User: The target is a bacterial MoaD/ThiS family protein, and the binder is a nanobody; both are numbered sequentially along the chains shown.
Target sequence: MNDTVDQTVEVKVELFGRARIAADRREVTVVVPNRAGARDVAAALLESCPELEGLAVLEDGSGLLESYTLNLNGTTFIGESPVPIEPGDTLLLFSSQAGG
Starting nanobody, the first reference: QVQLQESGGGLVQAGGSLRLSCAASGSISSIDLVGWYRQAPGKEREFVAAITGSGILIYADSVKGRFTISRDNAKNTVYLQMNSLKPEDTAVYYCAVDLASSKPGMYWGQGTQVTVSS

Here is the predicted structure of the unmutated complex.
């Protein structure tokens, strides 16, 4: 149970659709663990951009609404299993279904 | 305001190729994301591929390596080149656009049927 103190990384999150409108910006920089899952990114988003609460991010910050998807660099969908995040990476937050 | 017209669907045997086109008309000042979704019978609509306004390409894992999305800004047209088609690719394919200034969410085309026979 000895925690390796996870390193953190600043990463850009590009916002699309209603998330972009609610945040009033196309992107936000968040701080996440250098291995992060969707829950980590959701919590960081809520901290940096509380306007996303109840929209793209669940009200308690525990994850993304089911209709939203998180992708790393256009190559990797981020779910519950953490993936490596490196400086210079881009996360993309967009709707995964119609209806928006 | 914006209308999307898909074309290029059809019947093709497994292993074959199709190229879908989506022509956009109307007032299109800025596109944050343009892409393709598909819906097979009895299933929810699912993401296939997209291009962001900054040029990042995104593919669903099930199509990565087989499908290529591209766009021709001069023609306001986006393409989906589908190679190595499988029966599980059978679906209605929808073009979709997320405009930078739009509040109503995504604009959708009418869909084009792709049927892949085994």
């Amino acid at each position: 149970m000895n925690d390796t103190v996870d390193q953190t990384v600043e990463v850009k999150v590009e916002l699309f659709g209603r998330a972009r409108i609610a945040a009033d910006r196309r992107e936000v920089t968040v701080v996440v663990p250098n291995r992060a899952g969707a829950r980590d990114v959701a919590a960081a988003l809520l901290e940096s951009c509380p306007e996303l609460e109840g929209l793209a991010v669940l009200e308690d910050g525990s994850g993304l609404l089911e209709s939203y998807t998180l992708n790393l660099n256009g190559t990797t969908f981020i779910g519950e299993s953490p993936v490596p995040i490196e400086p210079g990476d881009t996360l993309l937050l967009f709707s995964s279904q119609a209806g928006g | 305001q914006v209308q999307l017209q898909e074309s290029g669907g059809g019947l093709v045997q497994a292993g074959g190729s199709l190229r879908l086109s989506c022509a956009a008309s109307g007032s299109i000042s800025s596109i944050d994301l343009v892409g393709w979704y598909r819906q097979a019978p009895g299933k929810e609509r699912e993401f296939v591929a997209a291009i962001t306004g900054s040029g990042i390409l995104i593919y669903a894992d099930s199509v990565k390596g087989r499908f290529t999305i591209s766009r021709d800004n001069a023609k306001n047209t986006v393409y989906l080149q589908m190679n190595s088609l499988k029966p599980e690719d059978t679906a209605v394919y929808y073009c979709a656009v997320d405009l930078a200034s739009s509040k109503p969410g995504m604009y959708w085309g009418q869909g084009t049927q792709v049927t892949v026979s085994s």
Every effect on binding discussed here comes from a structure prediction model, not from a laboratory measurement. The first mutant puts glutamate in place of Ile58 in CDR2, and in CDR3 phenylalanine in place of Leu99 and asparagine in place of Ser102. Ile58 sits against the target's Phe77, Leu92 and Phe94, Leu99 hydrogen-bonds to Arg20 through its backbone, and Ser102 lightly touches Arg20 and Ile21. How does it fare?

Model: It is strongly disfavored by the calculation, and the reference stays. The model finds no reliable placement for the mutant, so there are no new contacts to read. A likely contributor is Glu58, which would bring a negative charge to a greasy patch, though the three replacements can't be separated.

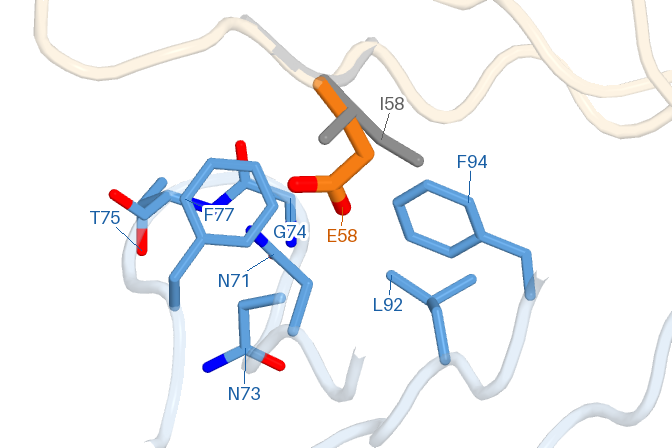
Glutamate in place of Ile58, laid onto the reference pose near the target's Phe77, Leu92 and Phe94, with the old side chain gray, the new one orange and target residues blue. Here and below, any dashes link polar atoms that lie close in one sampled model; the text follows the consensus of the predictions, so the two can differ.

User: The next mutant has isoleucine in place of Leu33 (CDR1), lysine in place of Tyr59 (CDR2) and glutamate in place of Asp98 (CDR3). Leu33 rests on the target's Phe16, Tyr59 grazes Gly74 and Phe77, and the Asp98 side chain hydrogen-bonds to the backbone of Gly17. Does the longer acid help?

Model: The mutant ranks lower, so none of this is kept. All three new residues hold the same contacts as the old ones, including the bond from Glu98 to Gly17. What disappears is elsewhere: framework Tyr37 loses its hydrogen bond to the backbone of the target's Ser95 and its packing on Gln97. That may account for the drop, but the contacts don't show which replacement causes it.

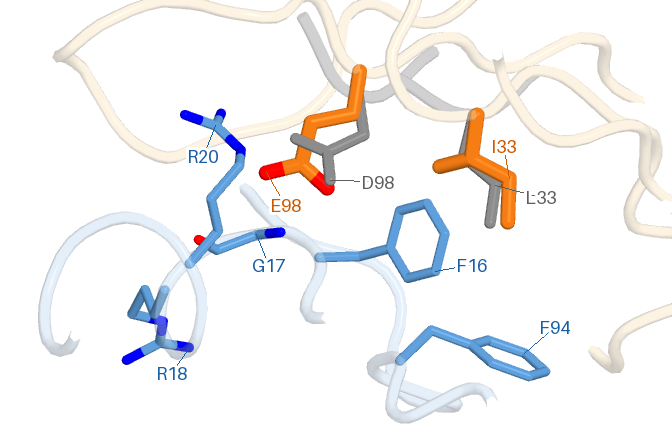
Glutamate in place of Asp98 and isoleucine in place of Leu33, near the target's Phe16, Gly17 and Arg20.

User: Now CDR2 alone: isoleucine in place of Ser54, valine in place of Ile58 and asparagine in place of Tyr59. Ser54 only skims the target's Glu14; Ile58 and Tyr59 have the contacts already described. Is valine close enough to isoleucine?

Model: The modelled interaction gets weaker, and the reference is unchanged. No dependable arrangement emerges for the mutant. Valine is still greasy but smaller, so it may fill the space by Phe77, Leu92 and Phe94 less well; the other two replacements could matter too.

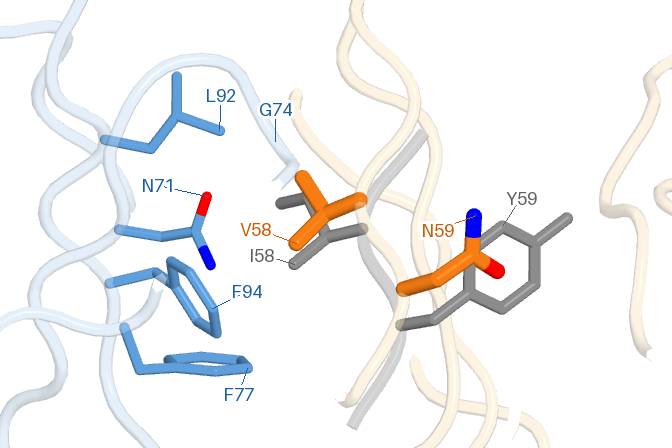
Valine in place of Ile58 and asparagine in place of Tyr59, near the target's Phe77, Leu92 and Phe94.

User: What about glutamate in place of Asp32 in CDR1, with arginine in place of Ser54 and tyrosine in place of Ile58 in CDR2? Asp32 packs on the target's Phe16 and Arg20 and forms salt bridges with Arg20 and Arg26.

Model: This mutant ranks far lower and is dropped. Its negative charge at position 32 is preserved, yet the model can't place the complex with any certainty. Tyr58 is bulkier and more polar than isoleucine, which may suit the greasy patch poorly, but the blame can't be assigned to one residue.

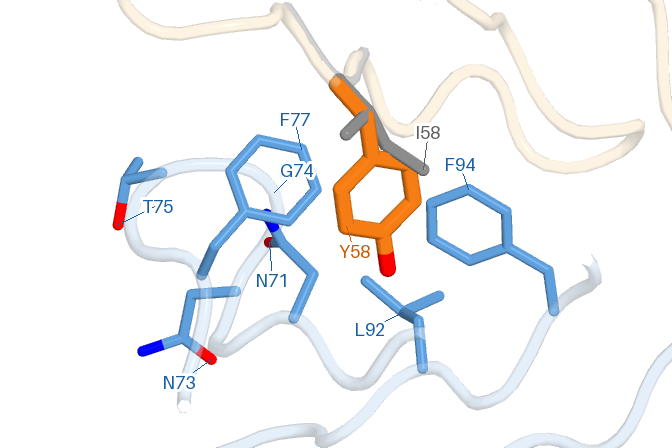
Tyrosine in place of Ile58, laid onto the reference pose near the target's Phe77, Leu92 and Phe94.

User: Next come isoleucine in place of Leu57 in CDR2, which lightly touches the target's Gly74, and glycine in place of both Asp98 and Leu99 in CDR3. Could those two CDR3 side chains be dispensable?

Model: The calculation disfavors the mutant heavily, and the reference stands. No trustworthy pose remains. Glycine at 98 removes the side chain that bonds to Gly17. Two neighboring glycines probably also make the loop more flexible, which could unsettle the backbone bond from position 99 to Arg20.

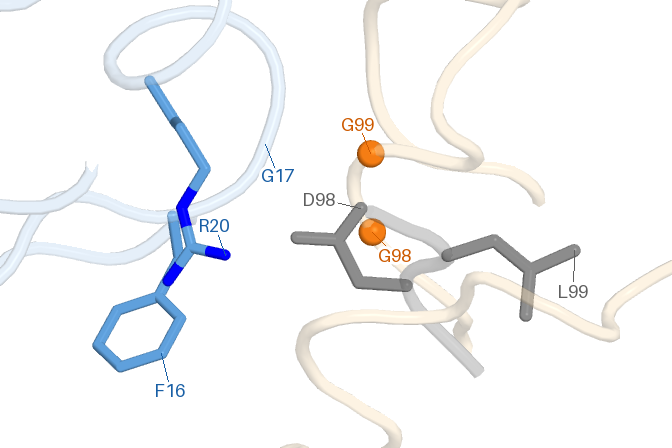
Glycine in place of Asp98 and of Leu99, near the target's Phe16, Gly17 and Arg20.

User: Another mutant gives up the acid in CDR1: phenylalanine in place of Asp32, with threonine in place of Leu57 and arginine in place of Lys103. Lys103, in CDR3, just brushes the target's Ile21. Surely losing two salt bridges costs something?

Model: The mutant is favored by the calculation, and all three replacements enter the reference. Phe32 packs on Phe16, Arg20 and Arg26, while Thr57 and Arg103 keep their predecessors' slight contacts. Asp98 now also packs on Phe16, Ile58 reaches Asn71, and Glu44 loses its hydrogen bond to Gln97. An aromatic ring can stack on Phe16 and lie against the arginines, which may repay the lost charge pairs, though the gain belongs to the trio.

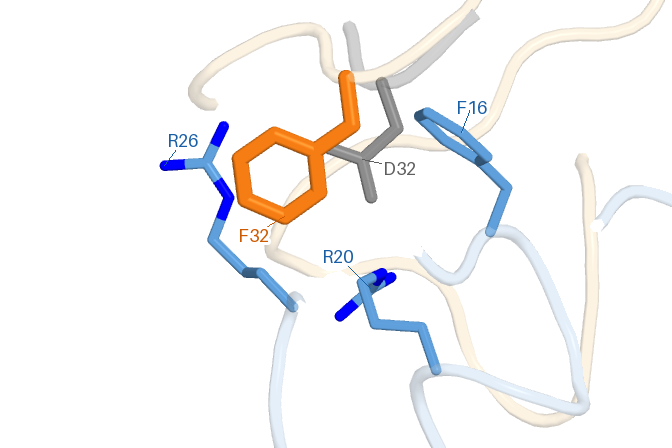
Phenylalanine in place of Asp32, near the target's Phe16, Arg20 and Arg26.

User: On that new reference, try isoleucine in place of Leu33, leucine in place of Ile56 and aspartate in place of Ser102. Ile56, in CDR2, packs on the target's Leu92. Might an acid at 102 attract Arg20?

Model: It ranks far lower, so the reference holds. Asp102 makes no steady contact with the target at all. Ile33 adds Phe94 to Phe16, but Leu56 moves from Leu92 to Asn73, and the Leu99 backbone bond to Arg20 is lost, as are Tyr37's packing on Gln97 and Asp98's on Phe16. Those losses plausibly outweigh the one gain.

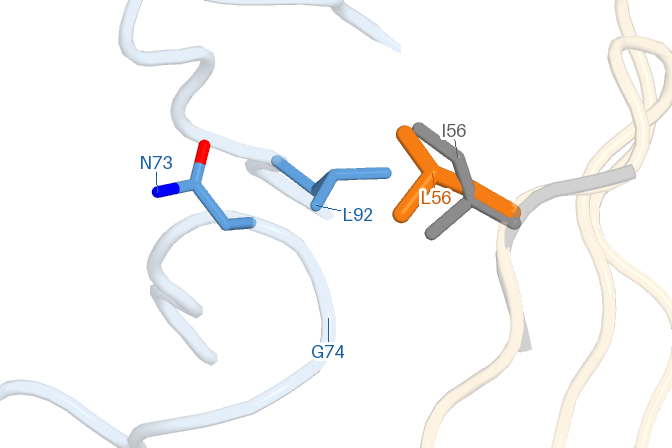
Leucine in place of Ile56, near the target's Asn73, Gly74 and Leu92.

User: Then a gentler pair: aspartate in place of Thr57 and lysine in place of Arg103. Both old residues make only slight contacts, with Gly74 and Ile21. Does either position matter?

Model: The ranking is essentially unchanged, and the reference is kept as it was. Both new residues touch what the old ones touched; only Ile58's contact with Asn71 goes. Side chains at the edge of an interface often tolerate change, and these two appear to do so.

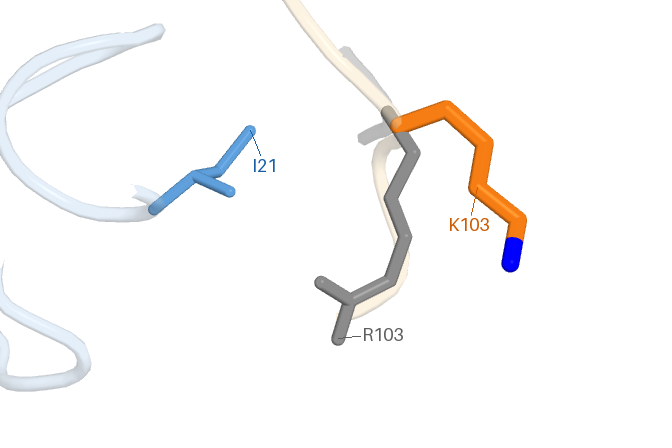
Lysine in place of Arg103, near the target's Ile21.

User: Leucine in place of Ile56 returns, this time with methionine in place of Tyr59 and glutamate in place of Ser102. In this reference Tyr59 just touches Phe77. Does different company change the result?

Model: The modelled interaction weakens, and nothing is carried over. Leu56 now packs on Asn73, Gly74 and Leu92, and Met106 gains packing on Gly17. Against that, Glu102 has no steady contact and Leu99 again loses its backbone bond to Arg20. An acid at 102 accompanies that loss in both mutants, but so does Leu56, so the cause stays open.

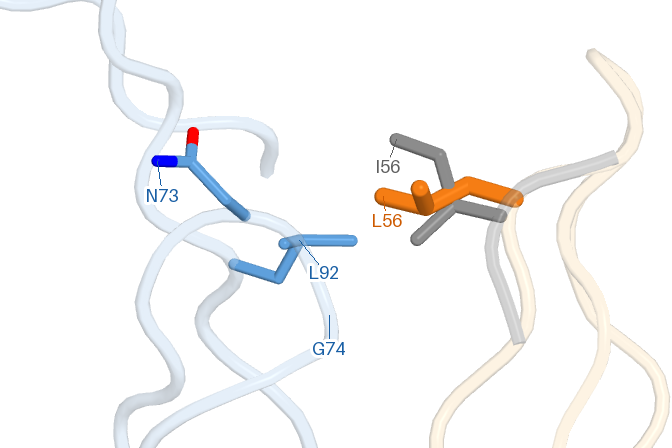
Leucine in place of Ile56, near the target's Asn73, Gly74 and Leu92.

User: A subtle one: leucine in place of Ile58, with leucine in place of Arg103. Ile58 packs on Asn71, Phe77 and Phe94 here. Can the same atoms in a different shape do the job?

Model: The mutant ranks lower, leaving the reference in place. Leu58 still packs on Asn71 and Phe94 but no longer on Phe77, while Leu103 brushes Ile21 as before. The likely reason is the poorer fit of leucine's shape, although the loss of Arg103's charge isn't ruled out.

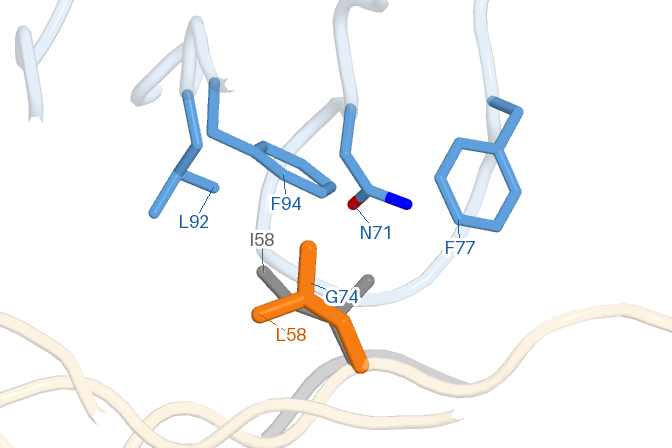
Leucine in place of Ile58, near the target's Asn71, Phe77 and Phe94.

User: What if CDR3 takes valine in place of Leu99, valine in place of Ala100 and threonine in place of Gly105? Ala100 lightly touches Arg20, and Gly105 lightly touches Arg18 and Ile21.

Model: The calculation comes down hard against it, and the reference remains. Val99 keeps the backbone bond to Arg20, but Val100 loses steady contact, Thr105 reaches only Ile21, and Tyr37 no longer packs on Ser96 or Gln97. Three bulkier or branched residues may shift the loop, an effect no single replacement can be charged with.

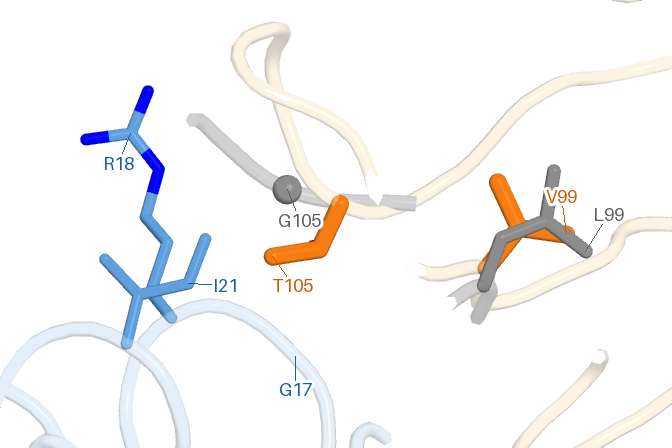
Threonine in place of Gly105 and valine in place of Leu99, near the target's Gly17, Arg18 and Ile21.

User: Further along CDR3, consider valine in place of Pro104, which lightly touches Arg18 and Ile21, and phenylalanine in place of Met106, which just reaches Gly17.

Model: This mutant ranks higher, and both replacements join the reference. Phe106 packs on Phe16 and Gly17, and Val104 adds a light touch on the target's Gly100. The aromatic contact with Phe16 is the clearest change and probably helps, but the pair was not split.

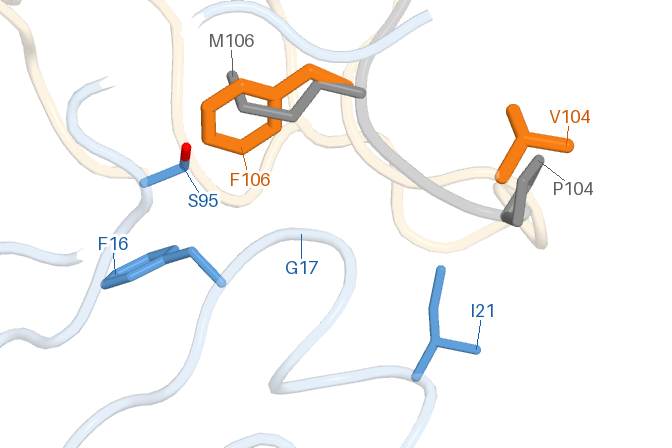
Phenylalanine in place of Met106 and valine in place of Pro104, near the target's Phe16, Gly17 and Ile21.

User: If aromatics suit this target, how about phenylalanine in place of Ile58, along with threonine in place of Asp98 and threonine in place of Val104? Asp98 now packs on Phe16, hydrogen-bonds to the Gly17 backbone and forms a salt bridge with Arg20.

Model: It falls far below the reference and is discarded. The model offers no firm pose. Threonine has no charge to pair with Arg20, a probable cost; Phe58 may also be too large for its site, but the mutant can't tell these apart.

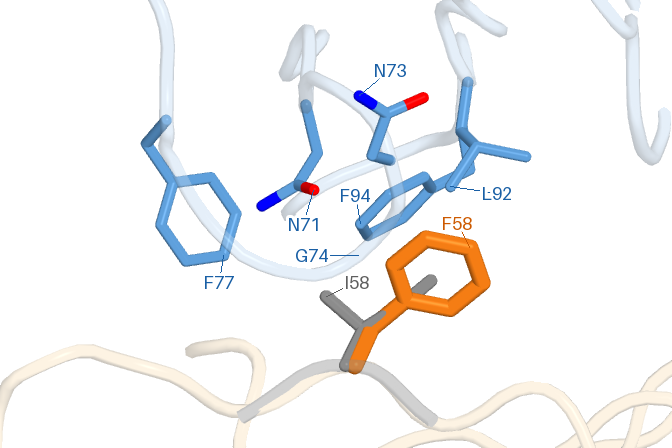
Phenylalanine in place of Ile58, laid onto the reference pose near the target's Phe77, Leu92 and Phe94.

User: And tyrosine in place of Ala100 with phenylalanine in place of Val104? Both old residues make only light contacts, Ala100 with Arg20 and Val104 with Arg18, Ile21 and Gly100.

Model: The mutant is disfavored, so Ala100 and Val104 stay. Tyr100 still only grazes Arg20, and Phe104 touches Arg18 and Ile21 but not Gly100. These small differences don't really explain the result; the added bulk simply earns no new packing.

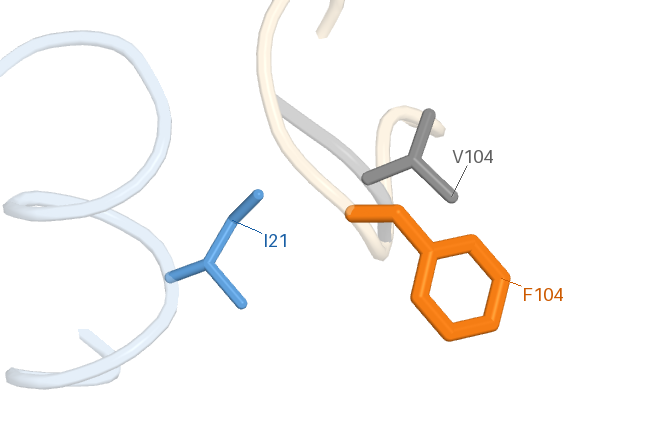
Phenylalanine in place of Val104, near the target's Ile21.

User: Back in CDR2, asparagine replaces both Ile56 and Ile58, and phenylalanine replaces Tyr59. Ile56 packs on Leu92, and Ile58 on Asn71, Phe77, Leu92 and Phe94. Could asparagine pair with Asn71?

Model: The modelled interaction becomes much weaker, and the reference is untouched. No credible pose survives in which to look for such a pairing. Swapping two greasy side chains for polar ones beside Phe77, Leu92 and Phe94 is the likely problem.

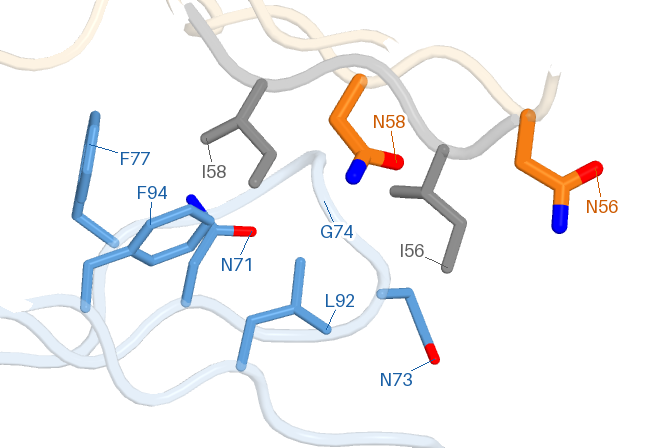
Asparagine in place of Ile56 and of Ile58, near the target's Phe77, Leu92 and Phe94.

User: Now phenylalanine in place of Leu33, leucine in place of Thr52 and leucine in place of Tyr59. Leu33 and Thr52, the latter in CDR2, both pack on Phe16; Tyr59 only touches Phe77.

Model: The calculation favors this mutant, and all three replacements are carried forward. Phe33 packs on Phe16 and Phe94, Leu52 on Phe16 and Leu92, and Leu59 keeps the light touch on Phe77. Ile56 loses Leu92 and Ile58 loses Asn71. More greasy surface around Phe16 probably outweighs those losses, with credit shared among the three.

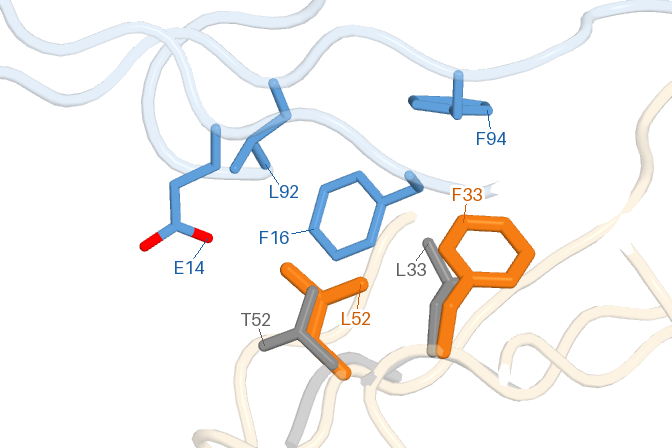
Leucine in place of Thr52 and phenylalanine in place of Leu33, near the target's Phe16, Leu92 and Phe94.

User: With that reference, does restoring aspartate in place of Phe32 pay off, combined with alanine in place of Gly105 and leucine in place of Phe106? Phe32 packs on Phe16, Arg20 and Arg26, and Phe106 on Phe16 and Gly17.

Model: It ranks far lower, and the reference stays. Asp32 packs on Phe16 and regains a salt bridge with Arg26 only. Ala105 packs on Gly17 and Arg18, but Leu106 loses Phe16. Ala100, Ser102 and Val104 even gain backbone hydrogen bonds to Arg20. Losing two aromatic rings near Phe16 may outweigh all that, though Ala105 could contribute.

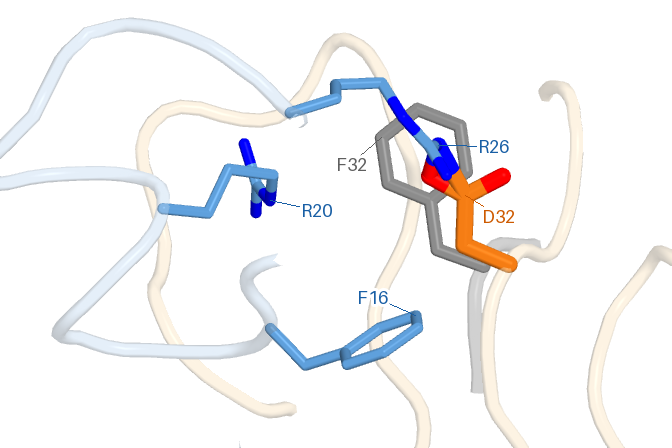
Aspartate in place of Phe32, near the target's Phe16, Arg20 and Arg26.

User: Which design comes out on top?

Model: The reference carrying Phe32, Phe33, Leu52, Thr57, Leu59, Arg103, Val104 and Phe106. It ranks far higher than the starting nanobody, and its modelled interface is confident.
Best design: QVQLQESGGGLVQAGGSLRLSCAASGSISSIFFVGWYRQAPGKEREFVAAILGSGITILADSVKGRFTISRDNAKNTVYLQMNSLKPEDTAVYYCAVDLASSRVGFYWGQGTQVTVSS

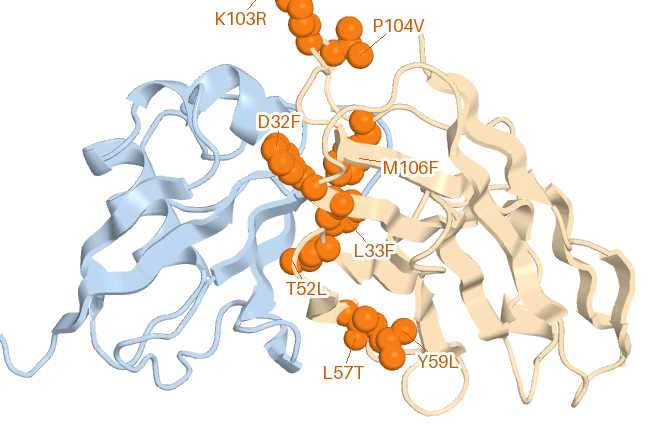
The whole final complex, with the target pale blue, the binder pale orange and the side chains that differ from the start as orange spheres.

User: So what does this target want from a binder?

Model: The predictions favor a greasy, partly aromatic surface around the target's Phe16: phenylalanine at 32, 33 and 106, and leucine at 52. These arrived in groups, so their separate shares are unknown. At 32, both mutants with an acid in place of the reference residue rank far lower, and at 33 isoleucine appears only in losing mutants.

Position 58 wants isoleucine, against Phe77, Leu92 and Phe94. Glutamate, asparagine, tyrosine, phenylalanine, valine and leucine all lose there, always with other replacements, so avoid charge and polarity, and be wary even of close relatives.

Asp98 is best kept: its side chain bonds to the Gly17 backbone and pairs with Arg20, and mutants with glutamate, glycine or threonine there all lose. Leu99 contributes a backbone bond to Arg20, so the loop's shape probably matters as much as its side chains. Bulk at 100 or 105 and acids at 102 appear only in losing mutants, again never alone.

The framework supports all this and was never replaced directly. Tyr37 and Lys64 bond through their side chains to the backbones of Ser95 and Thr75, Glu44 bonds to Gln97, Phe47 packs on Phe77 and Phe94, and Arg45 and Trp108 cover Ala98. Positions 57 and 103, at the edge, look tolerant and are the safer places to adjust other properties.